# Substitutions in an antibody Fv against a thioredoxin family protein

The target is a thioredoxin family protein from a Betaproteobacteria bacterium: MSADSRAPLSHVASAAELDALIAAPRPLLLTFTGPKCIICRQLAPMLNVVVQEHGDALASAKVDAEALTDLSERYEIRSLPTTMIIRDGKVADRITGFATAGKLREWIAQHAFS

The starting binder, with heavy (HC) and light (LC) chains each numbered sequentially: VH: EVQLVQSGPELKKPGASVKVSCKASGYGALVLPTNWVRQAPGQGLEWMGWIWMSTGRPTYADDFKGRFVFSLDTSVSTAYLQISSLKAEDTAVYYCERIVDIDNWGQGTLVTVSS VL: DIQVTQSPSSLSASVGDRVTITCITSTDTTTNINWYQQKPGKVPKLLISGASALQPGVPSRFSGSGSGTDFTLTISSLQPEDVATYYCLQGYSKPSTFGQGTKVEIK

Predicted starting complex, target first:
């Protein structure tokens, strides 16, 4: 076990699937992306590193902002990528653009687990 | 790539109306919001609000609730800013803007309101 | 509404100088600050999103930092093509708010 710890974040297929992730008792790292978003491609490996480091303590998912426009409007997604921590059913914080794994690690510690 | 092309300059009298268009092309043009930004002559940038291209739902900054109306026509991928009951203080360049994979601004539309 | 104050309102520097522009918000905006450049007679251009993320094609001499209420745009080595007015924009809460701008000139 397990090359699967290196898998990219899974796409949310529907608002209902996202609602289920939010309802779970652990924090959620959620990122809004698009298929032609250059910065999203640069951010993806950084997210993969920090998600792997947190294991089952941190849920993770991504949303195709163009496929799920109702979610993009719900969370007021103005640009891509937008990454957020959802904790206790609420957006604890969000960031836009690129961030290194180091910055993400600090940010997650501050908003998901403290 | 998103390309934003705005309608040409307008010269109007106080009390008239104007409708500025912002035609978008390229990937992602129909999803993320189109922002509207005003710049009066010699002044800074002022965020007016946005409209969601997927639903046509607008959001306005407080100073722009009233005479300013955002709308869209999805059949031609075009967002509109309509200003009614024009005042001299509405004289400005009006920009549309979107951020998809890169930031894109329209070229700006000068609206001049004078008697 | 969140108030955004830039400083200085203008500055004049030599080619090669390090230039620093600050943006102070009236309440905590986390990292939801964008920096825009507007060259004379041109449309604005996004340089930095999320306080520190450089947009594609932006020269590496531009950098952004800060979190909360205090933000900085730095040009490590000013070039003639950097003559412009620079704006920060908070996107944390509606309405989004631009700073008043900082005009950068070459002396």
């Amino acid at each position: 076990m397990s090359a699967d710890s290196r898998a990219p974040l899974s796409h949310v297929a529907s608002a209902a699937e996202l609602d289920a992730l939010i309802a779970a008792p652990r924090p959620l790292l959620l990122t809004f992306t698009g298929p032609k978003c250059i910065i999203c491609r640069q951010l993806a490996p950084m997210l993969n590193v920090v998600v792997q480091e947190h294991g089952d303590a941190l849920a993770s998912a991504k949303v195709d902002a163009e496929a799920l426009t109702d979610l993009s409007e719900r969370y007021e997604i103005r640009s891509l990528p937008t990454t957020m921590i959802i904790r206790d059913g609420k957006v604890a914080d969000r960031i836009t653009g690129f961030a290194t794994a180091g910055k993400l690690r600090e940010w997650i510690a501050q908003h998901a687990f403290s | 790539e998103v390309q934003l092309v705005q309608s040409g300059p307008e010269l109007k009298k106080p009390g008239a109306s104007v409708k500025v268009s912002c035609k978008a092309s390229g990937y992602g043009a129909l999803v993320l919001p189109t922002n509207w930004v005003r710049q009066a002559p010699g002044q800074g940038l002022e965020w007016m609000g946005w409209i969601w291209m997927s639903t046509g739902r607008p959001t306005y900054a407080d100073d722009f609730k009233g005479r300013f109306v955002f709308s869209l026509d999805t059949s031609v991928s075009t967002a509109y800013l309509q200003i009614s009951s024009l005042k001299a203080e509405d004289t400005a360049v009006y920009y549309c803007e979107r951020i998809v994979d890169i930031d894109n601004w329209g070229q700006g539309t000068l609206v001049t309101v004078s008697s | 509404d969140i108030q955004v104050t830039q400083s200085p309102s203008s500055l004049s520097a030599s080619v090669g100088d390090r230039v620093t522009i600050t943006c102070i918000t009236s309440t905590d905006t986390t990292t939801n600050i964008n920096w825009y450049q507007q060259k004379p007679g041109k449309v604005p251009k996004l340089l930095i999103s999320g306080a520190s993320a450089l947009q594609p094609g932006v020269p590496s001499r531009f950098s952004g930092s800060g979190s909360g209420t205090d933000f900085t745009l730095t040009i490590s080595s000013l070039q003639p093509e950097d003559v412009a007015t620079y704006y920060c924009l908070q996107g944390y809460s509606k309405p989004s708010t631009f700073g008043q701008g900082t005009k950068v000139e070459i002396k």

All structures and binding outcomes here are computed predictions, not measurements.

## Step 1: LC Thr30Ser and LC Leu89Asn

Problem: LC Thr30 in CDR-L1 hydrogen-bonds to target Asp93, and LC Leu89 in CDR-L3 grazes target Arg78. Would LC Thr30Ser with LC Leu89Asn strengthen the binder's grip?

Solution: Yes, predicted binding strengthens, and this design becomes the template for further substitutions. LC Ser30 keeps the hydrogen bond, suggesting that a hydroxyl suffices, while LC Asn89 makes no lasting target contact. These contacts neither explain the gain nor reveal which substitution supplies it.

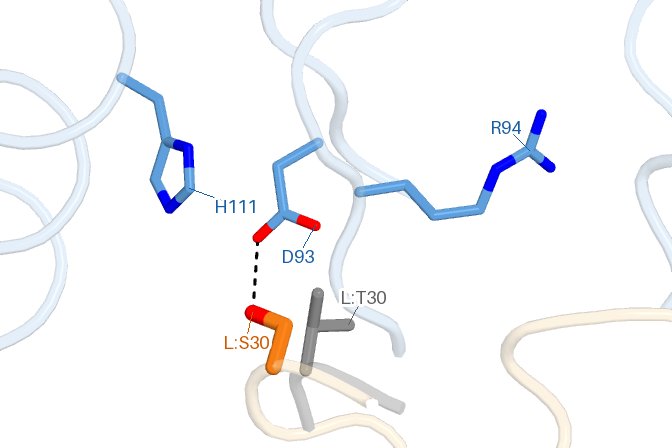
LC Thr30Ser with target Asp93, Arg94 and His111, showing the old side chain in gray, the new in orange and the target in blue. Dashes in these pictures mark polar contacts in a single prediction; the text goes by what most predictions agree on, which may be fewer bonds.

## Step 2: HC Val100Phe and HC Asp101Ile

Problem: In CDR-H3, HC Val100 hydrogen-bonds to target Leu80, backbone to backbone. HC Asp101 rests against target Cys37 and Ile39 and hydrogen-bonds to the target's Ile38 backbone. Are HC Val100Phe and HC Asp101Ile together a help, a hindrance, or neither?

Solution: A large predicted hindrance, so the template stays. The complex cannot be modelled reliably, leaving the new contacts unknown. Added bulk or the missing carboxylate could be responsible.

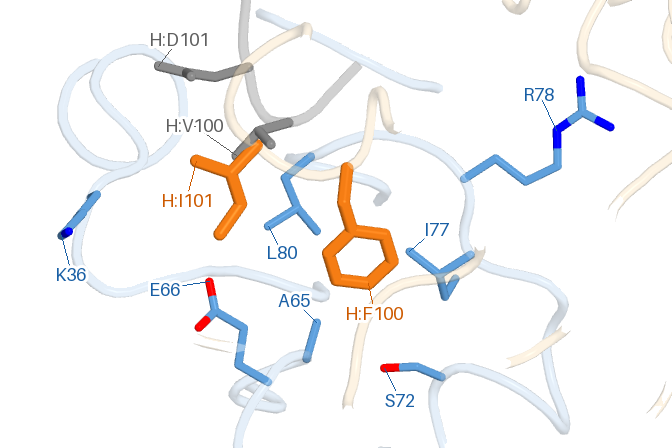
HC Val100Phe and HC Asp101Ile with target residues including Lys36, Arg78 and Leu80.

## Step 3: HC Thr55Ser and LC Gly91Glu

Problem: HC Thr55 in CDR-H2 only brushes target Glu73, and LC Gly91 in CDR-L3 scarcely reaches target Arg78. Do HC Thr55Ser and LC Gly91Glu strengthen or weaken the complex?

Solution: They strengthen the modelled complex, and both join the template. HC Ser55 hydrogen-bonds to target Glu73. LC Glu91 lies against target Arg78, forming a salt bridge and a hydrogen bond from its own backbone. Charge pairing plausibly helps, although either substitution could contribute.

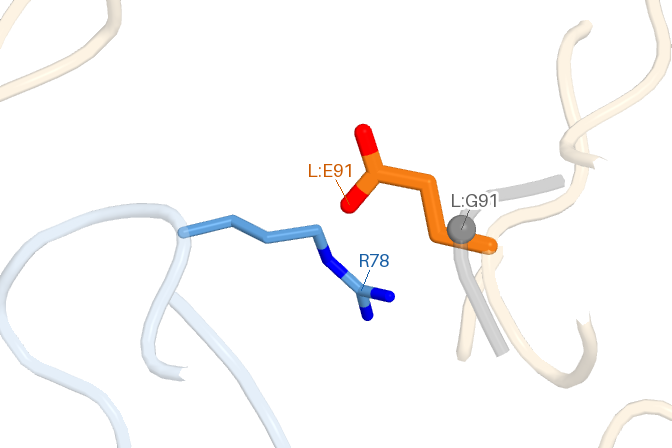
LC Gly91Glu with target Arg78.

## Step 4: HC Asp101Gly

Problem: HC Asp101 engages the target from Cys37 to Ile39. Does HC Asp101Gly improve recognition?

Solution: No, predicted recognition worsens, and the template keeps aspartate. HC Gly101 instead bonds backbone to backbone with target Leu80, while HC Val100 loses that bond. Glycine has no side chain to offer the target's Ile38 backbone, which probably removes an anchor.

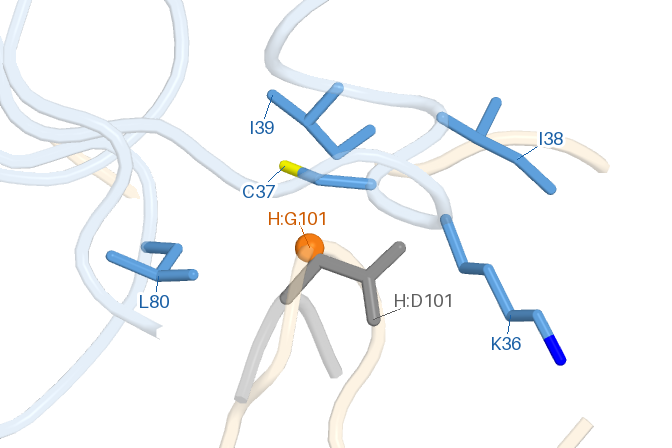
HC Asp101Gly with target Cys37, Ile38, Ile39 and Leu80.

## Step 5: HC Val31Thr and HC Val100Gly

Problem: HC Val31 in CDR-H1 touches target Glu66 and Thr69, and HC Val100 pairs with the target's Leu80 backbone. Would HC Val31Thr with HC Val100Gly tighten the grip?

Solution: No, the predicted grip weakens, and neither is kept. HC Thr31 retains its neighbours, but HC Gly100 loses the backbone bond. HC Asp101 releases target Ile38 and Ile39, while LC hydrogen bonds appear at target Asp93 and Thr96. Glycine may loosen CDR-H3, though its effect is not isolated.

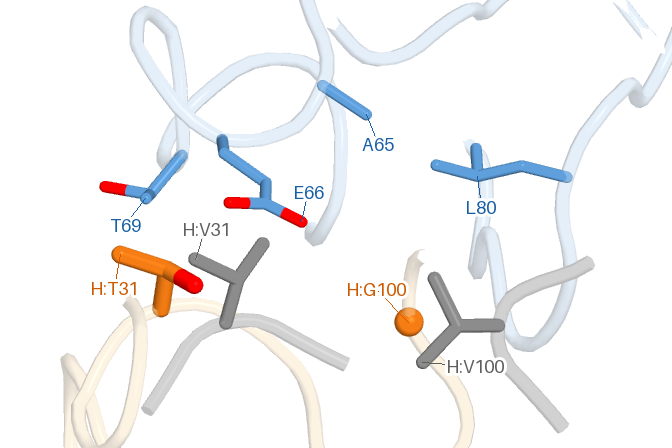
HC Val31Thr and HC Val100Gly with target Glu66, Thr69 and Leu80.

## Step 6: HC Asp101Gln

Problem: HC Asp101 bonds to the backbone of target Ile38, where a helix begins. What is your verdict on HC Asp101Gln: help, hindrance, or neither?

Solution: A hindrance to predicted binding, so the template stands. HC Gln101 touches target Lys36 and Cys37 without that bond. A short, negative side chain probably better suits the exposed backbone NH groups at the start of a helix.

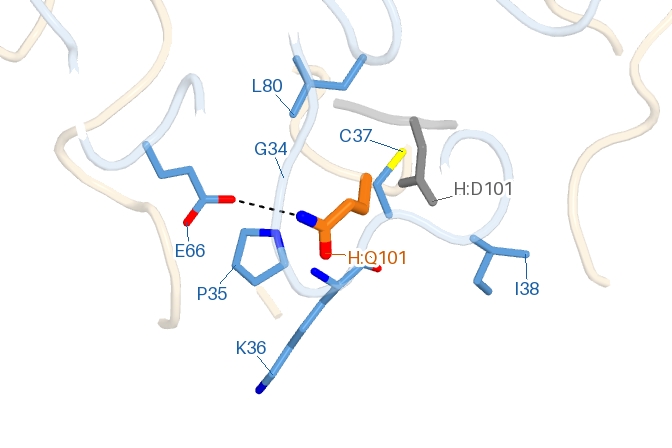
HC Asp101Gln with target residues including Lys36, Cys37 and Ile38.

## Step 7: HC Trp52Phe and LC Glu91Asp

Problem: HC Trp52 in CDR-H2 covers target Ser72, Glu73, Glu76 and Ile77, and LC Glu91 forms a salt bridge with target Arg78. Do HC Trp52Phe and LC Glu91Asp strengthen or weaken the complex?

Solution: Neither appreciably, by prediction, and the template is unchanged. HC Phe52 touches target Glu73 and Glu76. LC Asp91 meets target Arg78 without the salt bridge, perhaps for lack of reach, while LC hydrogen bonds form to target Asp93 and Thr96. The substitutions could be individually neutral or could offset each other.

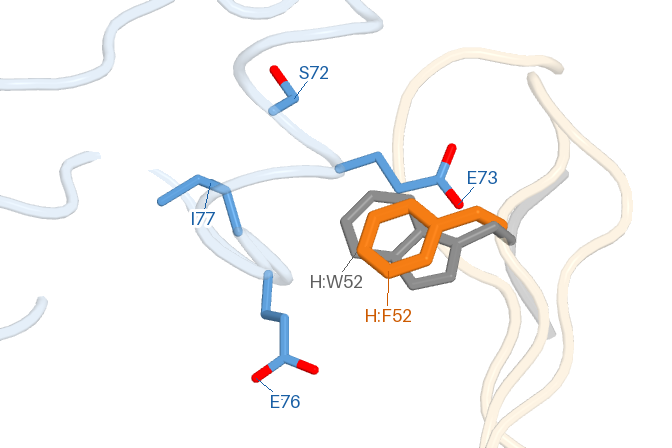
HC Trp52Phe with target Ser72, Glu73, Glu76 and Ile77.

## Step 8: HC Trp52Phe

Problem: HC Trp52 still spans target Ser72, Glu73, Glu76 and Ile77. Does HC Trp52Phe alone improve recognition?

Solution: Yes, predicted recognition improves, and HC Phe52 enters the template. It contacts just target Glu73 and Glu76, while HC Asp101 gains a hydrogen bond to the target's Ile39 backbone. The smaller ring may let the binder settle better. By comparison, LC Glu91Asp appears to cancel this benefit in step 7.

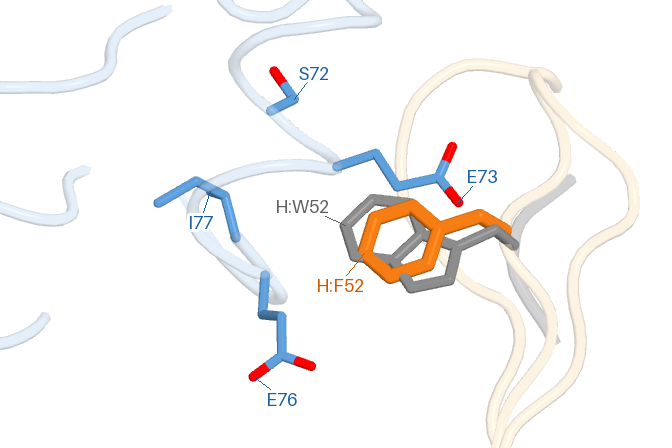
HC Trp52Phe with target Ser72, Glu73, Glu76 and Ile77.

## Step 9: HC Ser54Lys and HC Ile99Asp

Problem: HC Ser54 in CDR-H2 sits against target Thr69, and HC Ile99 in CDR-H3 against target Ser79. Would HC Ser54Lys with HC Ile99Asp strengthen the grip?

Solution: No, the predicted grip weakens greatly, and both are dropped. Each new residue keeps its partner, but hydrogen bonds disappear between HC Val100 and target Leu80, and between LC Ser52 and target Lys103. A charge replacing isoleucine may disturb CDR-H3, but this pair cannot establish that.

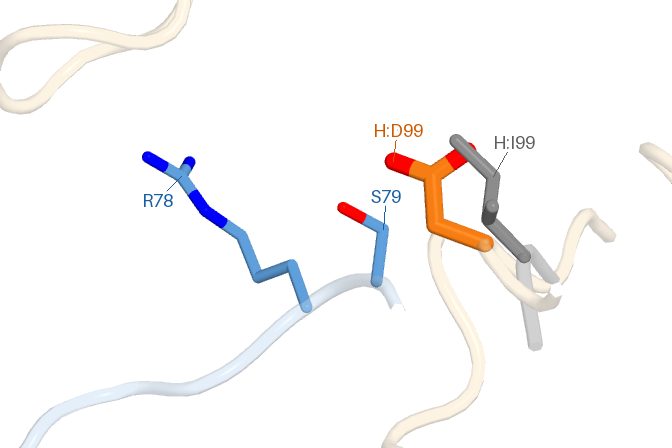
HC Ile99Asp with target Arg78 and Ser79.

## Step 10: HC Val100Asp

Problem: HC Val100 holds target Leu80 through a backbone hydrogen bond. Is HC Val100Asp a help, a hindrance, or neither?

Solution: A major predicted hindrance, so valine stays. The backbone bond survives, and HC Asn35 gains a bond to target Arg78. However, HC Tyr27 loses its bond to the target's Lys36 backbone, as does HC Asp101 with target Ile39. A further carboxylate beside HC Asp101 may unsettle the surrounding loops.

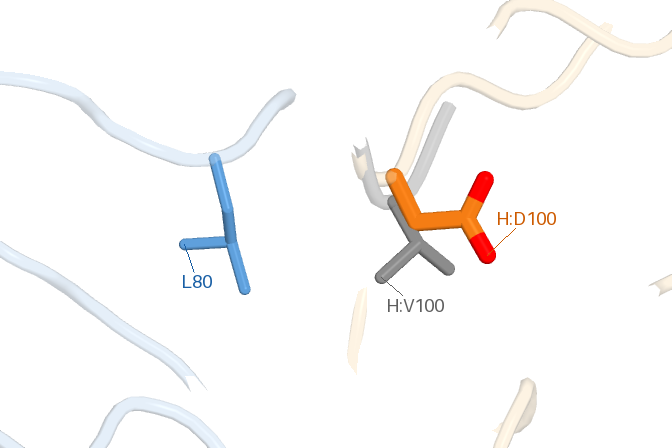
HC Val100Asp with target Leu80.

## Step 11: HC Ile99Asp

Problem: HC Ile99 leans on target Ser79. Does HC Ile99Asp alone strengthen or weaken the complex?

Solution: It sharply weakens the modelled complex and is not kept. HC Asp99 only skims target Arg78, Ser79 and Leu80. Hydrogen bonds to the target backbone at Lys36, Ile38 and Leu80 vanish, and new LC bonds do not compensate. Isoleucine's hydrophobic bulk probably helps position CDR-H3.

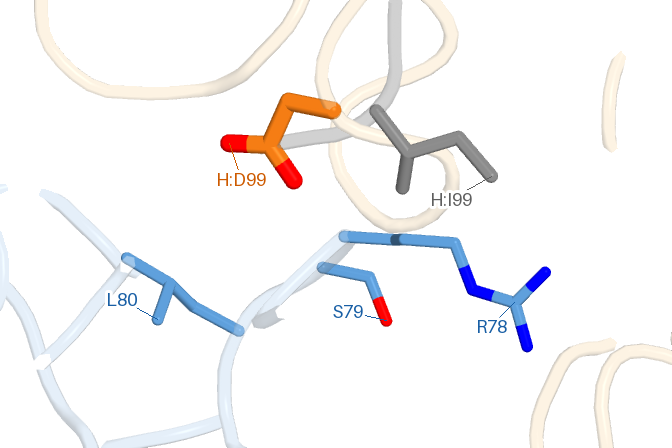
HC Ile99Asp with target Arg78, Ser79 and Leu80.

## Step 12: HC Val100Asp and LC Ala53Thr

Problem: HC Val100 bonds to the target's Leu80 backbone, while LC Ala53 in CDR-L2 grazes target Phe98. Does HC Val100Asp with LC Ala53Thr improve recognition?

Solution: No, predicted recognition worsens, and the template stands. LC Thr53 contacts target Ile39, Gly97 and Phe98, hydrogen-bonding to the backbone of the last. HC Asp100 has no stable contact, and HC Tyr27 loses its bonds to target Lys36 and Glu66. The setback is milder than in step 10, so threonine may partly compensate here.

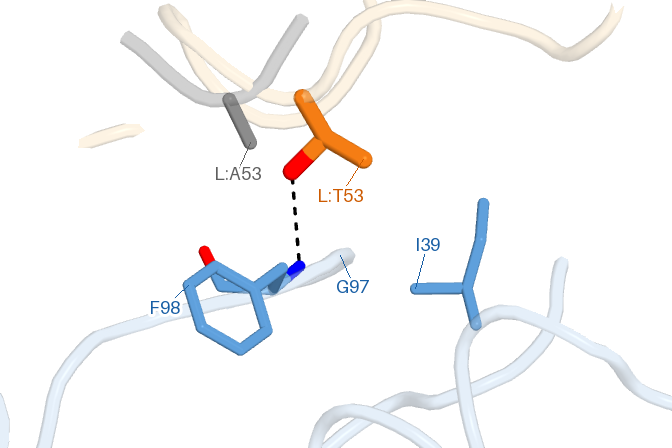
LC Ala53Thr with target Ile39, Gly97 and Phe98.

## Step 13: HC Ser54Lys and LC Ala53Thr

Problem: HC Ser54 touches target Thr69, and LC Ala53 just reaches target Phe98. Would HC Ser54Lys with LC Ala53Thr tighten the grip?

Solution: No, predicted binding is much weaker, and neither is adopted. HC Lys54 stays against target Thr69, while LC Thr53 meets target Ile39 and bonds to the target's Phe98 backbone. HC Asp101 loses its hold on target Ile39. Threonine may compete for that spot, though the pair leaves the cause uncertain.

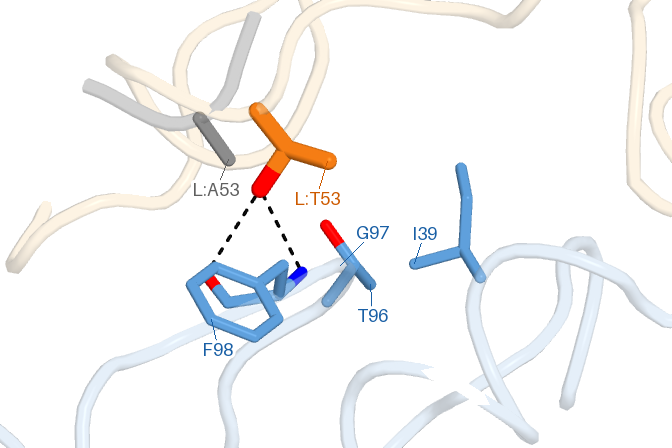
LC Ala53Thr with target Ile39, Thr96, Gly97 and Phe98.

## Step 14: HC Val31Tyr

Problem: HC Val31 now rests against target Glu66. Is HC Val31Tyr a help, a hindrance, or neither?

Solution: Neither, really: predicted binding is about the same, and valine remains. HC Tyr31 touches target Ala65 as well as Glu66. Gains around target Arg78 may balance the lost bond between HC Tyr27 and target Lys36.

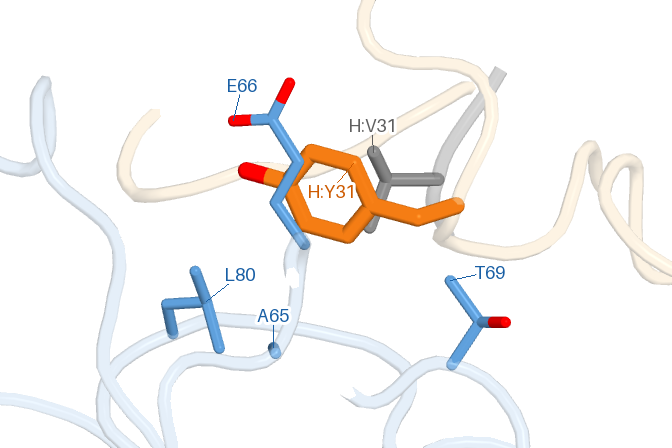
HC Val31Tyr with target Ala65, Glu66, Thr69 and Leu80.

## Step 15: HC Ile99Asp and HC Val100Asp

Problem: HC Ile99 contacts target Ser79, and HC Val100 bonds to target Leu80. Do HC Ile99Asp and HC Val100Asp together strengthen or weaken the complex?

Solution: They greatly weaken the modelled complex, so the template holds. HC Asp99 still touches target Ser79, but HC Asp100 disengages and HC Tyr27 loses its bonds to target Lys36 and Glu66. Consecutive aspartates at HC 99 to 101 plausibly repel one another and are costly to bury.

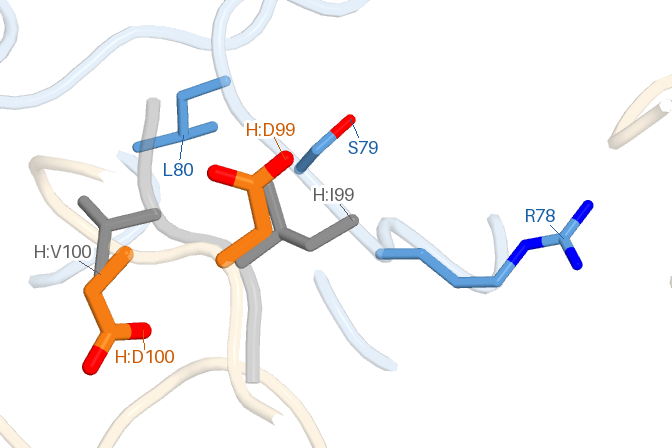
HC Ile99Asp and HC Val100Asp with target Arg78, Ser79 and Leu80.

## Step 16: HC Ser54Lys

Problem: HC Ser54 lies against target Thr69. Does HC Ser54Lys alone improve recognition?

Solution: No, predicted recognition is essentially unaffected, and serine stays. HC Lys54 hydrogen-bonds to target Thr69 without evident benefit. This tolerance points to HC Ile99Asp as the problem in step 9, and to LC Ala53Thr, alone or combined with lysine, in step 13.

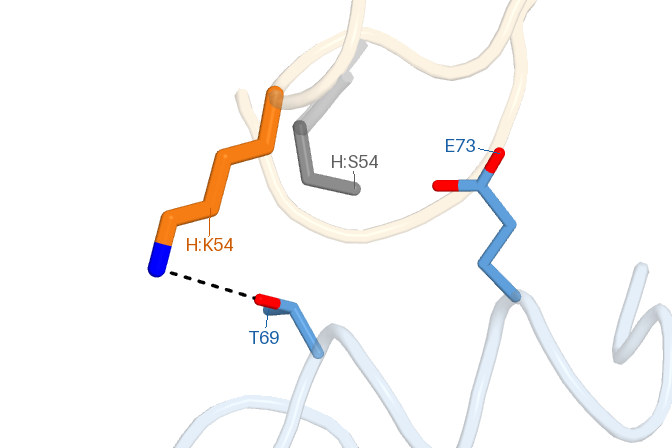
HC Ser54Lys with target Thr69 and Glu73.

## The final design and what the target favors

The best design is the template from step 8, predicted to bind far better than the start. It carries HC Trp52Phe, HC Thr55Ser, LC Thr30Ser, LC Leu89Asn and LC Gly91Glu.

Its sequence is: VH: EVQLVQSGPELKKPGASVKVSCKASGYGALVLPTNWVRQAPGQGLEWMGWIFMSSGRPTYADDFKGRFVFSLDTSVSTAYLQISSLKAEDTAVYYCERIVDIDNWGQGTLVTVSS VL: DIQVTQSPSSLSASVGDRVTITCITSTDTSTNINWYQQKPGKVPKLLISGASALQPGVPSRFSGSGSGTDFTLTISSLQPEDVATYYCNQEYSKPSTFGQGTKVEIK

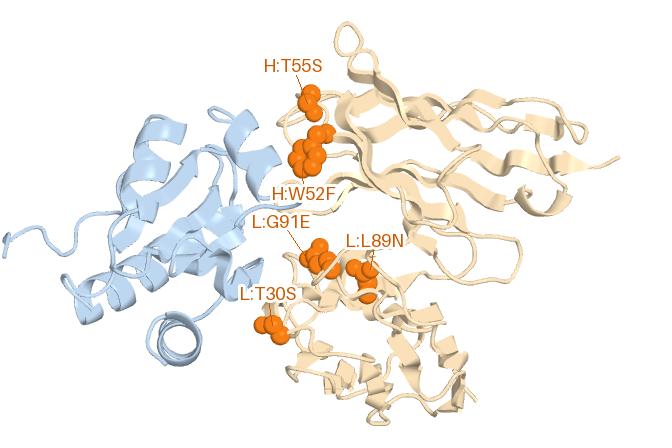
The whole final complex, with the target in pale blue, the binder in pale orange and the changed side chains as orange spheres.

The predictions favor a CDR-H3 that holds the target's backbone. Hydrophobic HC Ile99 and HC Val100 lie along target Ser79 and Leu80, while the short carboxylate of HC Asp101 suits the helix start at target Ile38 and Ile39. HC Tyr27 adds hydrogen bonds to target Lys36 and Glu66.

Around this core, they favor complementary charges: HC Glu97 and LC Glu91 for target Arg78, HC Arg57 for target Glu73, and LC Lys94 for target Glu76. Phenylalanine is preferred to tryptophan at HC 52. Small hydroxyl side chains fit at HC 55 and LC 30, though their individual benefits are untested. HC 31 tolerates tyrosine, and HC 54 tolerates lysine on its own.

The predictions argue against aspartate at HC 99 or 100, replacing HC Asp101, and shortening LC Glu91. New LC contacts, such as those of LC Thr53, do not make up for a disturbed CDR-H3 in the modelled complexes.